A lone tryptophan, set in a strand between a valine and an asparagine, was the most distinctive residue of the site studied here. The target was a DUF2750 domain-containing protein from Pseudomonadota, and the binder was a 68-residue minibinder. All structures and outcomes below were computed from a model and, though plausible, were not checked by experiment.

Target sequence: MSYRMHPKQLENVFALTSKQRYEHFISKVCDWEELWILEDNNENFLIITPQQDLEYLPVWPHADYALAFHEVYPSLKPSQIQLDTFLEIWLPNLNNDGLKAGVLPNLGTTVWNIDPLDLKEELENELKQYE

Starting binder sequence: RLVVYPNDAEDEDEQIIAVEVTREEMEAIQAVAGDRPLKFIEQENGRIYLVITYAEFKRLLRELAAAQ

Predicted complex (target, then binder):
């Protein structure tokens, strides 16, 4: 039984620039209408805080990308968010809390940080193009 | 709400810092670091932060100076 992405695809996406991974995230999230974060068993979700003004929620377009972080965060697991809930609830709450979205971090080098309301607008604009 | 980041290091040299850099500086740092993975946060507004321990940052500054 496997819901995991082919390892070559994960490797290829993780080798992209942070901007290219961001564009991949937008495309996949609008297509599948779901995305993933990391949570513990008590529904506490991961926020990464290098310093107070750089706090972000890491997000991925597929659980297998989030699972790659198991060695770094062994107690956390991928948790799915529906796109409409992300747009209507999560992104406004991130904005109110002064948090960024950290899009498709890879295991070593980069993450794309974006203002949650700018991310909301970008996702909404992408969705309009197909209606 | 889970916050996972080691900013409570006992040793000052192990503390994580975020240093704003230009894109040109990021590229120069990557050239000096070679295969060593250095973490960057790139923001949509063009701002870039190097996230690094204080010890590794001091090492990096010496390597950059030597490369001039």
């Amino acid at each position: 039984m496997s819901y995991r992405m082919h390892p070559k695809q994960l490797e290829n996406v993780f080798a992209l620039t942070s901007k290219q991974r961001y564009e991949h995230f937008i495309s996949k999230v609008c297509d599948w209408e779901e995305l993933w974060i990391l949570e513990d068993n008590n529904e506490n979700f991961l926020i990464i805080t290098p310093q107070q003004d750089l706090e972000y929620l890491p997000v991925w377009p597929h659980a297998d990308y989030a699972l790659a972080f198991h060695e770094v965060y062994p107690s956390l697991k991928p948790s799915q968010i529906q796109l409409d809930t992300f747009l209507e609830i999560w992104l406004p709450n991130l904005n109110n809390d002064g948090l960024k979205a950290g899009v498709l971090p890879n295991l070593g080098t980069t993450v794309w940080n974006i203002d949650p309301l700018d991310l909301k607008e970008e996702l909404e604009n992408e969705l309009k193009q197909y209606e | 709400r889970l916050v996972v980041y080691p900013n409570d290091a006992e040793d000052e040299d192990e503390q994580i810092i975020a240093v704003e850099v230009t894109r040109e500086e990021m590229e120069a740092i990557q050239a000096v670091a070679g295969d060593r993975p250095l973490k960057f946060i790139e923001q949509e507004n063009g701002r870039i932060y190097l996230v690094i321990t204080y010890a590794e940052f001091k090492r990096l500054l010496r390597e950059l100076a030597a490369a001039q």

Each mutant was made from the best design so far, called the incumbent, and compared with it. The first incumbent was the starting design, which the model could not place reliably on the target.

## Mutant 1: R1Q/I41L

The pair R1Q/I41L was predicted to weaken binding and was discarded. It removed the positive charge of Arg1, at the binder's amino terminus, and moved the side-chain branch at position 41, in the third strand. Neither design had a dependable bound arrangement, so contacts could not explain the loss.

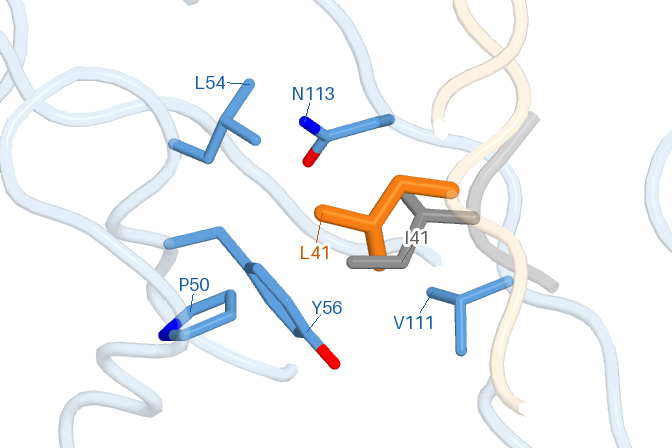
The I41L substitution, with the old side chain in gray, the new one in orange, and target residues Pro50, Leu54, Tyr56, Val111 and Asn113 in blue. Only one of the repeated predictions is pictured each time, with dashes for its possible hydrogen bonds; the description keeps to bonds found in a majority of the models.

## Mutant 2: Q43D

Q43D was predicted to be neutral. An uncharged amide in the binder's third strand became a shorter, negatively charged side chain, but the binder's placement remained uncertain. The starting design stayed the incumbent.

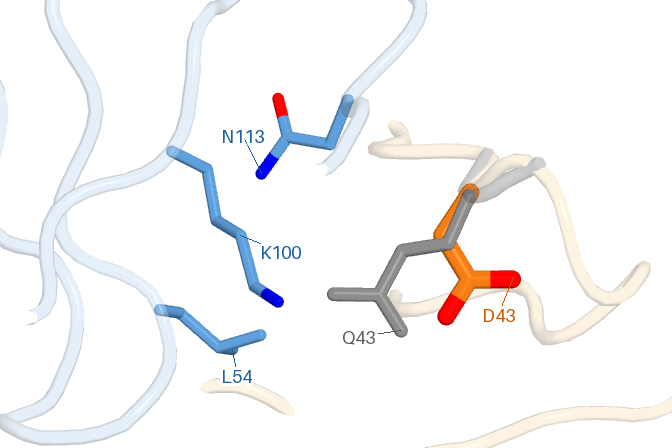
Q43D with target residues Leu54, Lys100 and Asn113.

## Mutant 3: I16L/L38F

Together, I16L/L38F were predicted to be harmless but of no benefit, and they were not kept. Both exchanged one hydrophobic side chain for another, in the binder's second strand and in a loop respectively, and the complex remained poorly defined.

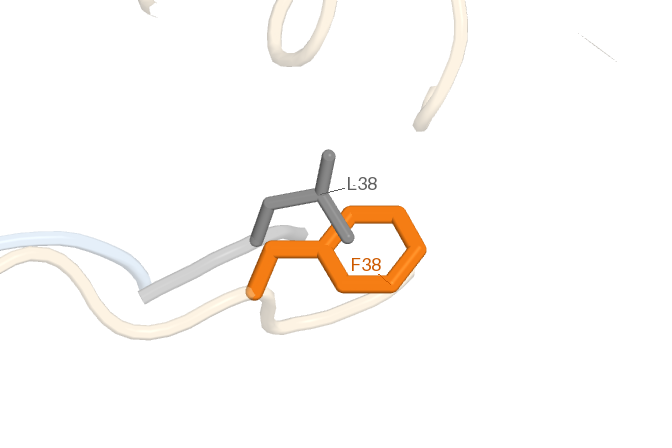
L38F, with no target residue near enough to be drawn.

## Mutant 4: Y5M/K39L

Y5M/K39L was predicted to boost binding greatly, and this mutant became the incumbent. The binder now took a definite position on the target. Its Met5, a flexible replacement for a bulky loop tyrosine, rested against target Pro50, while the backbone of Leu39, in the third strand, hydrogen-bonded to target Thr109.

A backbone bond does not require leucine, so any benefit of replacing lysine may have been indirect, perhaps from making the strand less polar where it met the target. Neither substitution was tested alone, and the credit could not be divided.

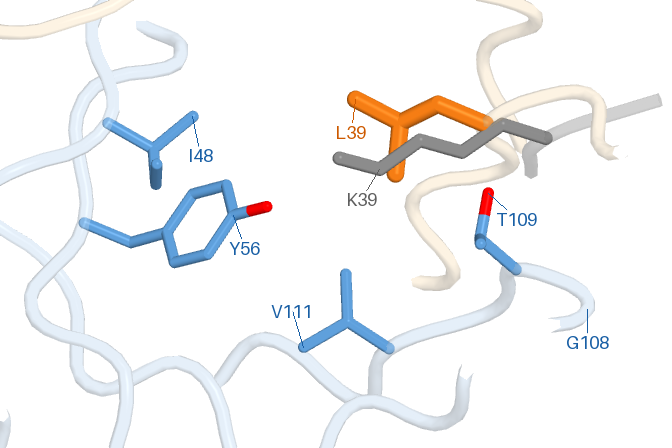
K39L with target residues Ile48, Tyr56, Gly108, Thr109 and Val111.

## Mutant 5: A18L/Y49W

The combination A18L/Y49W was predicted to diminish binding sharply. In the incumbent, Ala18 of the second strand lay against target Gln51, and Tyr49 of the fourth strand against target Leu54. With both side chains enlarged, the binder no longer docked convincingly. Crowding of this target loop was a plausible cause, although either substitution could have been responsible.

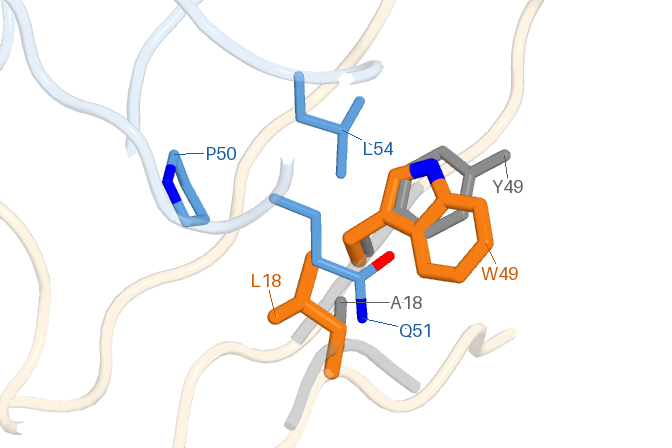
A18L and Y49W with target residues Pro50, Gln51 and Leu54.

## Mutant 6: A18E/L39I

A18E/L39I was predicted to be highly deleterious. Glutamate brought length and charge to the spot where binder Ala18 had met target Gln51, and isoleucine put a branch next to the backbone that had bonded to target Thr109. Either might have disturbed the fit, but the mutant gave no trustworthy complex in which to check.

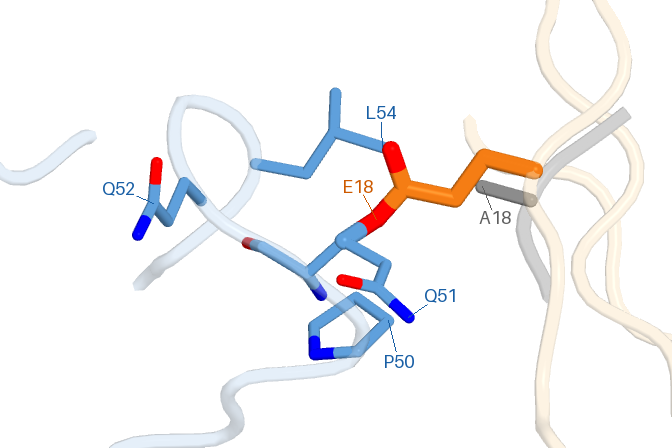
A18E with target residues Pro50, Gln51, Gln52 and Leu54.

## Mutant 7: A18S/F40N

The model predicted that A18S/F40N would weaken binding severely, and it found no clear placement for the mutant. Binder Phe40 had paired its backbone with those of target Thr109 and Val111, as neighboring strands do in a sheet. Asparagine favors strands less than phenylalanine does and may have loosened that pairing, though the new serine hydroxyl near target Gln51 could also have contributed.

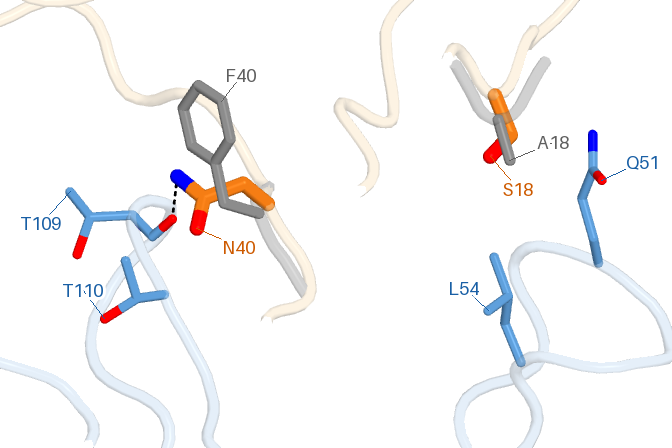
F40N and A18S with target residues Gln51, Leu54, Thr109 and Thr110.

## Mutant 8: L38E/E44Q

The loop substitutions L38E/E44Q were predicted to be very harmful. The backbone of binder Leu38 had hydrogen-bonded to target Thr109. Binder Glu44 had nestled against target Trp112, Ile114 and Asp118, paired its backbone with Asn113 and bonded to the backbone of Asp115.

Glutamine should have eased the repulsion between Glu44 and target Asp118, yet the modelled complex lost its definition. The new charge at position 38 may have been costly, but this pair could not establish that.

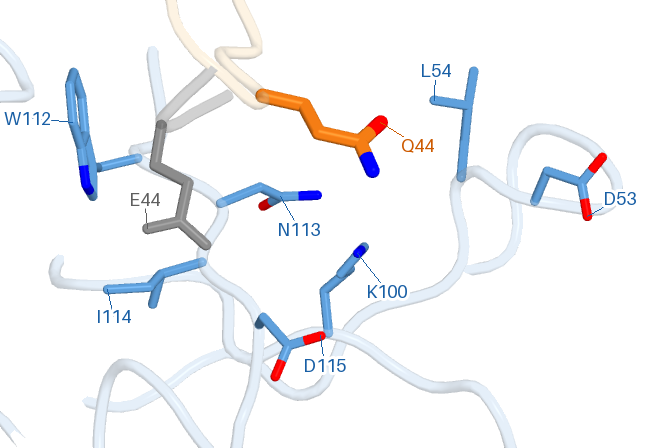
E44Q, with the mutant laid onto the incumbent's pose, among target residues including Trp112, Asn113, Ile114 and Asp115.

## Mutant 9: N7L/I17T

N7L/I17T was predicted to diminish binding. Binder Asn7, in a loop, had only grazed target Pro50, and Ile17, in the second strand, had only grazed Gln51. Neither replacement kept a lasting contact. Elsewhere, binder Val4 lost its backbone pairing with target Thr49, which suggested that residues at the margin could affect how the first strand was seated.

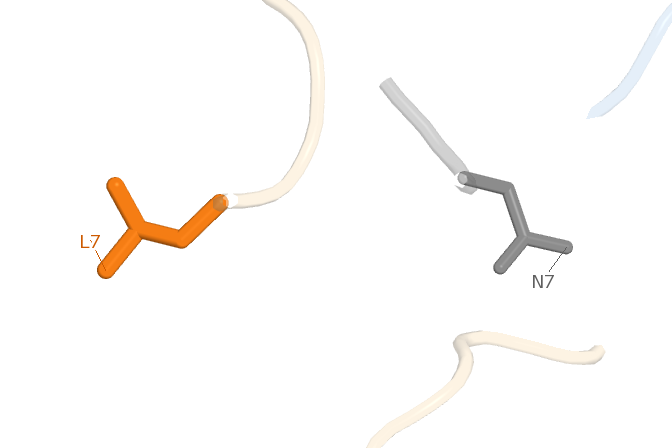
N7L, with the incumbent laid onto the mutant's pose and no target residue close enough to draw.

## Mutant 10: Y49R

On its own, Y49R was predicted to be strongly deleterious. The tyrosine had packed against target Leu54, and with arginine there the binder had no reliable position. A flexible, charged side chain was probably a poor partner for leucine. The earlier tryptophan mutant hinted that size mattered too, although it had carried a second substitution.

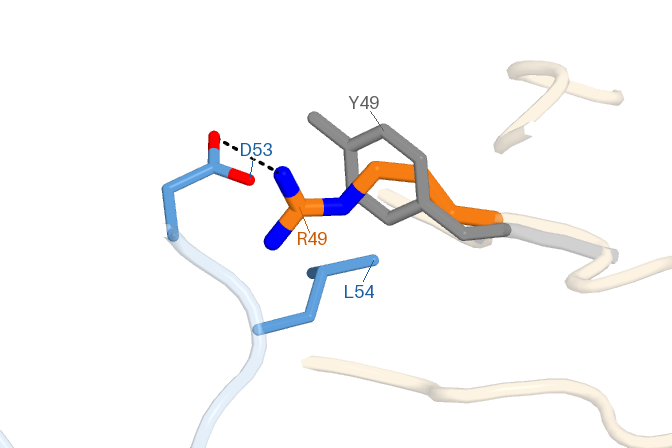
Y49R with target residues Asp53 and Leu54.

## Mutant 11: N7H/M26G

Binding was predicted to weaken greatly with N7H/M26G. The model could no longer settle on a complex, although binder Asn7 had merely brushed target Pro50 and Met26, in the first helix, had made no consistent contact. The contacts therefore explained little. Glycine may have destabilized the helix, but an effect of histidine could not be excluded.

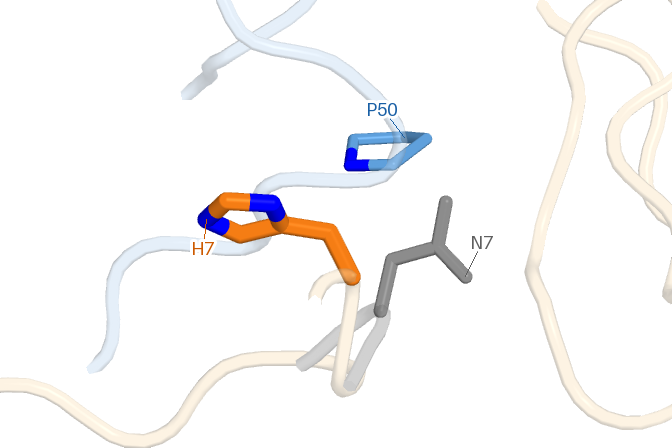
N7H with target residue Pro50.

## Mutant 12: A18V

A18V was predicted to strengthen binding, and it joined Y5M/K39L in a new incumbent. Alanine had reached only target Gln51, whereas valine lay against both Pro50 and Gln51. The gain came despite the loss of the hydrogen bond between the backbone of binder Leu38 and target Thr109.

A compact, nonpolar side chain that favors strands appeared to suit this position. Leucine, glutamate and serine may have been too long or too polar, but each had been tried only alongside another substitution.

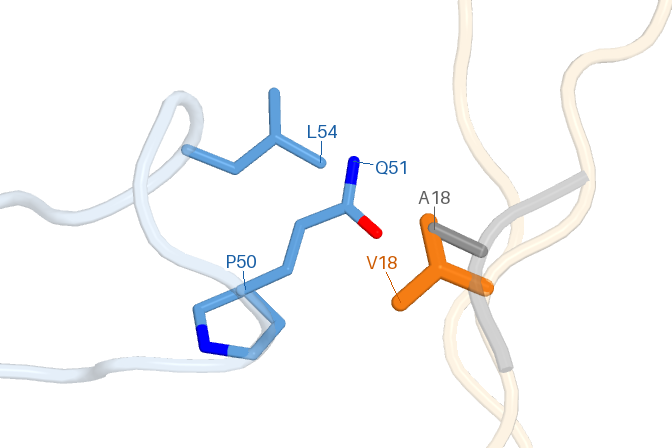
A18V with target residues Pro50, Gln51 and Leu54.

## Mutant 13: V3Q/I29A

The pair V3Q/I29A was predicted to be beneficial and was carried forward. In the binder's first strand, Val3 had scarcely reached target Ile47, while the longer Gln3 packed against Thr49. Nearby, binder Arg1 gained a contact with target Ile47 and a salt bridge to Asp97, and binder Leu2 came to rest on target Asp40.

Position 29, in the first helix, had no stable target contact before or after. Closer seating of the amino terminus was a likely explanation for the gain, but an indirect contribution from Ala29 remained possible.

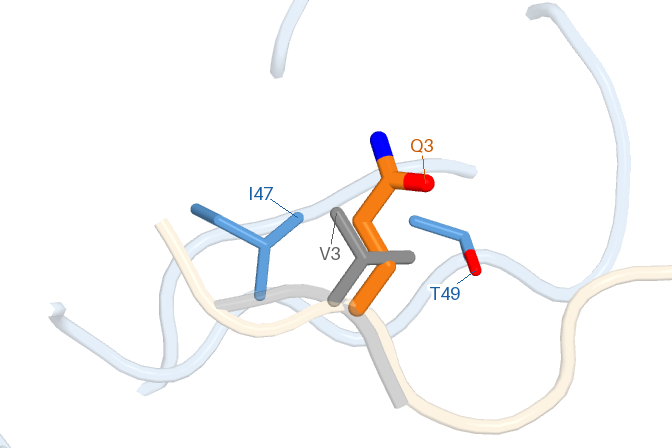
V3Q with target residues Ile47 and Thr49.

## Mutant 14: E42V/Q43T

E42V/Q43T, in the third strand, was predicted to be harmful and was dropped. Binder Val42 kept the backbone pairing with target Val111 and Asn113 and the packing against Trp112, and it added contact with Thr110. It could not, however, replace the glutamate's hydrogen bond to target Ser18. Binder Thr43 still skimmed target Trp112 and Asn113 but no longer Asp53 or Leu54.

Binder Met5 and Pro37 also gained contacts, with target Ile48 and Gly108 respectively. The lost polar bond may have outweighed all this new packing, though E42V was not tested alone.

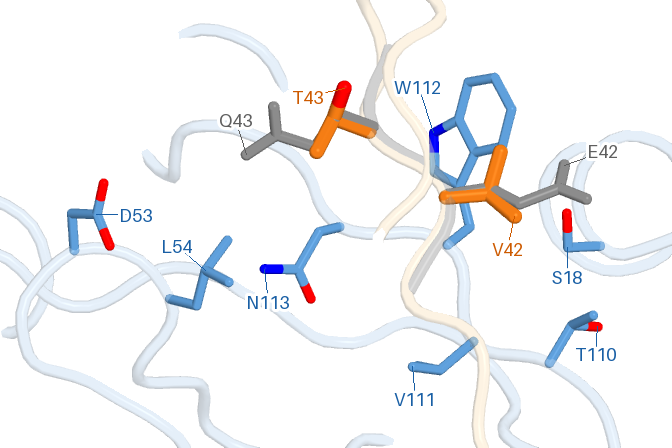
E42V and Q43T with target residues including Ser18, Thr110, Val111, Trp112 and Asn113.

## Mutant 15: E44P

E44P was predicted to leave binding essentially unchanged, so the incumbent stood. Proline retained the packing against target Trp112 and Ile114 but gave up the hydrogen bonds to Asn113 and Asp115 and the contact with Asp118. Relief from the like charge of Asp118 may have offset those losses. Glutamate thus seemed dispensable here, which cast more suspicion on L38E in mutant 8 without clearing E44Q.

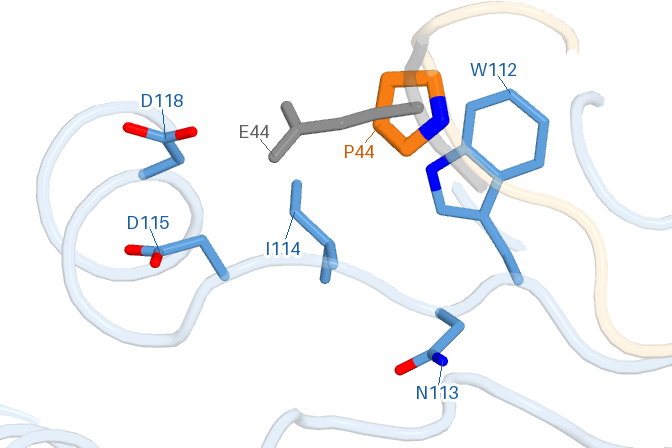
E44P with target residues Trp112, Asn113, Ile114, Asp115 and Asp118.

## Mutant 16: P6K

The loop substitution P6K was predicted to be deleterious and was not kept. Proline and lysine each made only glancing contact with target Thr49, but binder Val4 lost its packing against target Ile48. The rigid proline may have helped to hold the preceding strand in place.

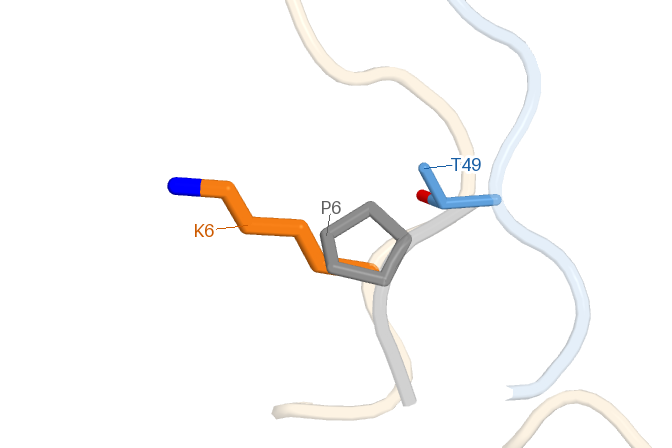
P6K with target residue Thr49.

## The final design and the target's preferences

The best design carried V3Q/Y5M/A18V/I29A/K39L. Together these substitutions were predicted to strengthen binding greatly over the start, and the interface was modelled with confidence.

Final binder sequence: RLQVMPNDAEDEDEQIIVVEVTREEMEAAQAVAGDRPLLFIEQENGRIYLVITYAEFKRLLRELAAAQ

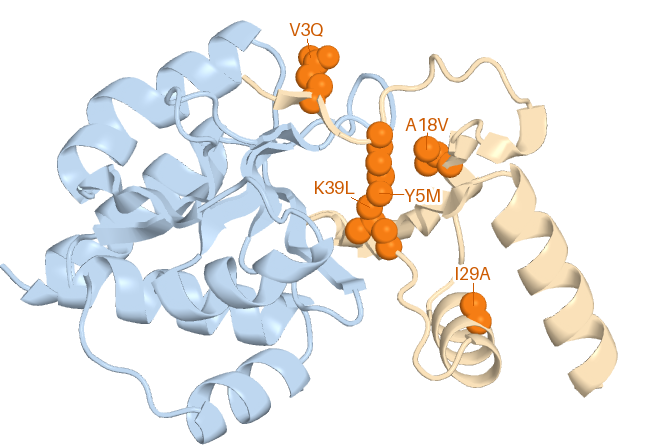
The whole final complex, with the target in pale blue, the binder in pale orange, and side chains that differ from the start as orange spheres.

The predictions favored a binder that paired its backbone with two target strands. Binder Leu2 and Val4 ran along target Phe45, Ile47 and Thr49, while binder Leu38, Phe40, Glu42 and Glu44 ran along target Thr109, Val111 and Asn113. Residues compatible with an extended backbone appeared to suit both stretches. Met5 and Leu39 arrived with the first well-defined complex, although neither was among the main final contacts.

Between these pairings, the modelled interface was largely nonpolar. Binder Val4 met target Leu46, Ile48 and Tyr73, and binder Ile41 met target Tyr56, Val111 and Asn113. Against the target loop from Pro50 to Leu54, the favored design placed a compact valine at 18, a tyrosine at 49 and a valine at 51. Polar binder residues served at the margins, with Arg1 at target Asp97, Gln3 at Thr49 and Glu42 at Ser18. Position 44 accepted either glutamate or proline against target Trp112.

The predictions argued most directly against arginine at binder position 49 and lysine in place of Pro6. With less certainty, because the substitutions came in pairs, they also disfavored long or polar side chains at 18, a negative charge at 38, a poor strand former at 40, glycine in the first helix, and giving up the side-chain hydrogen bond at 42 for extra packing.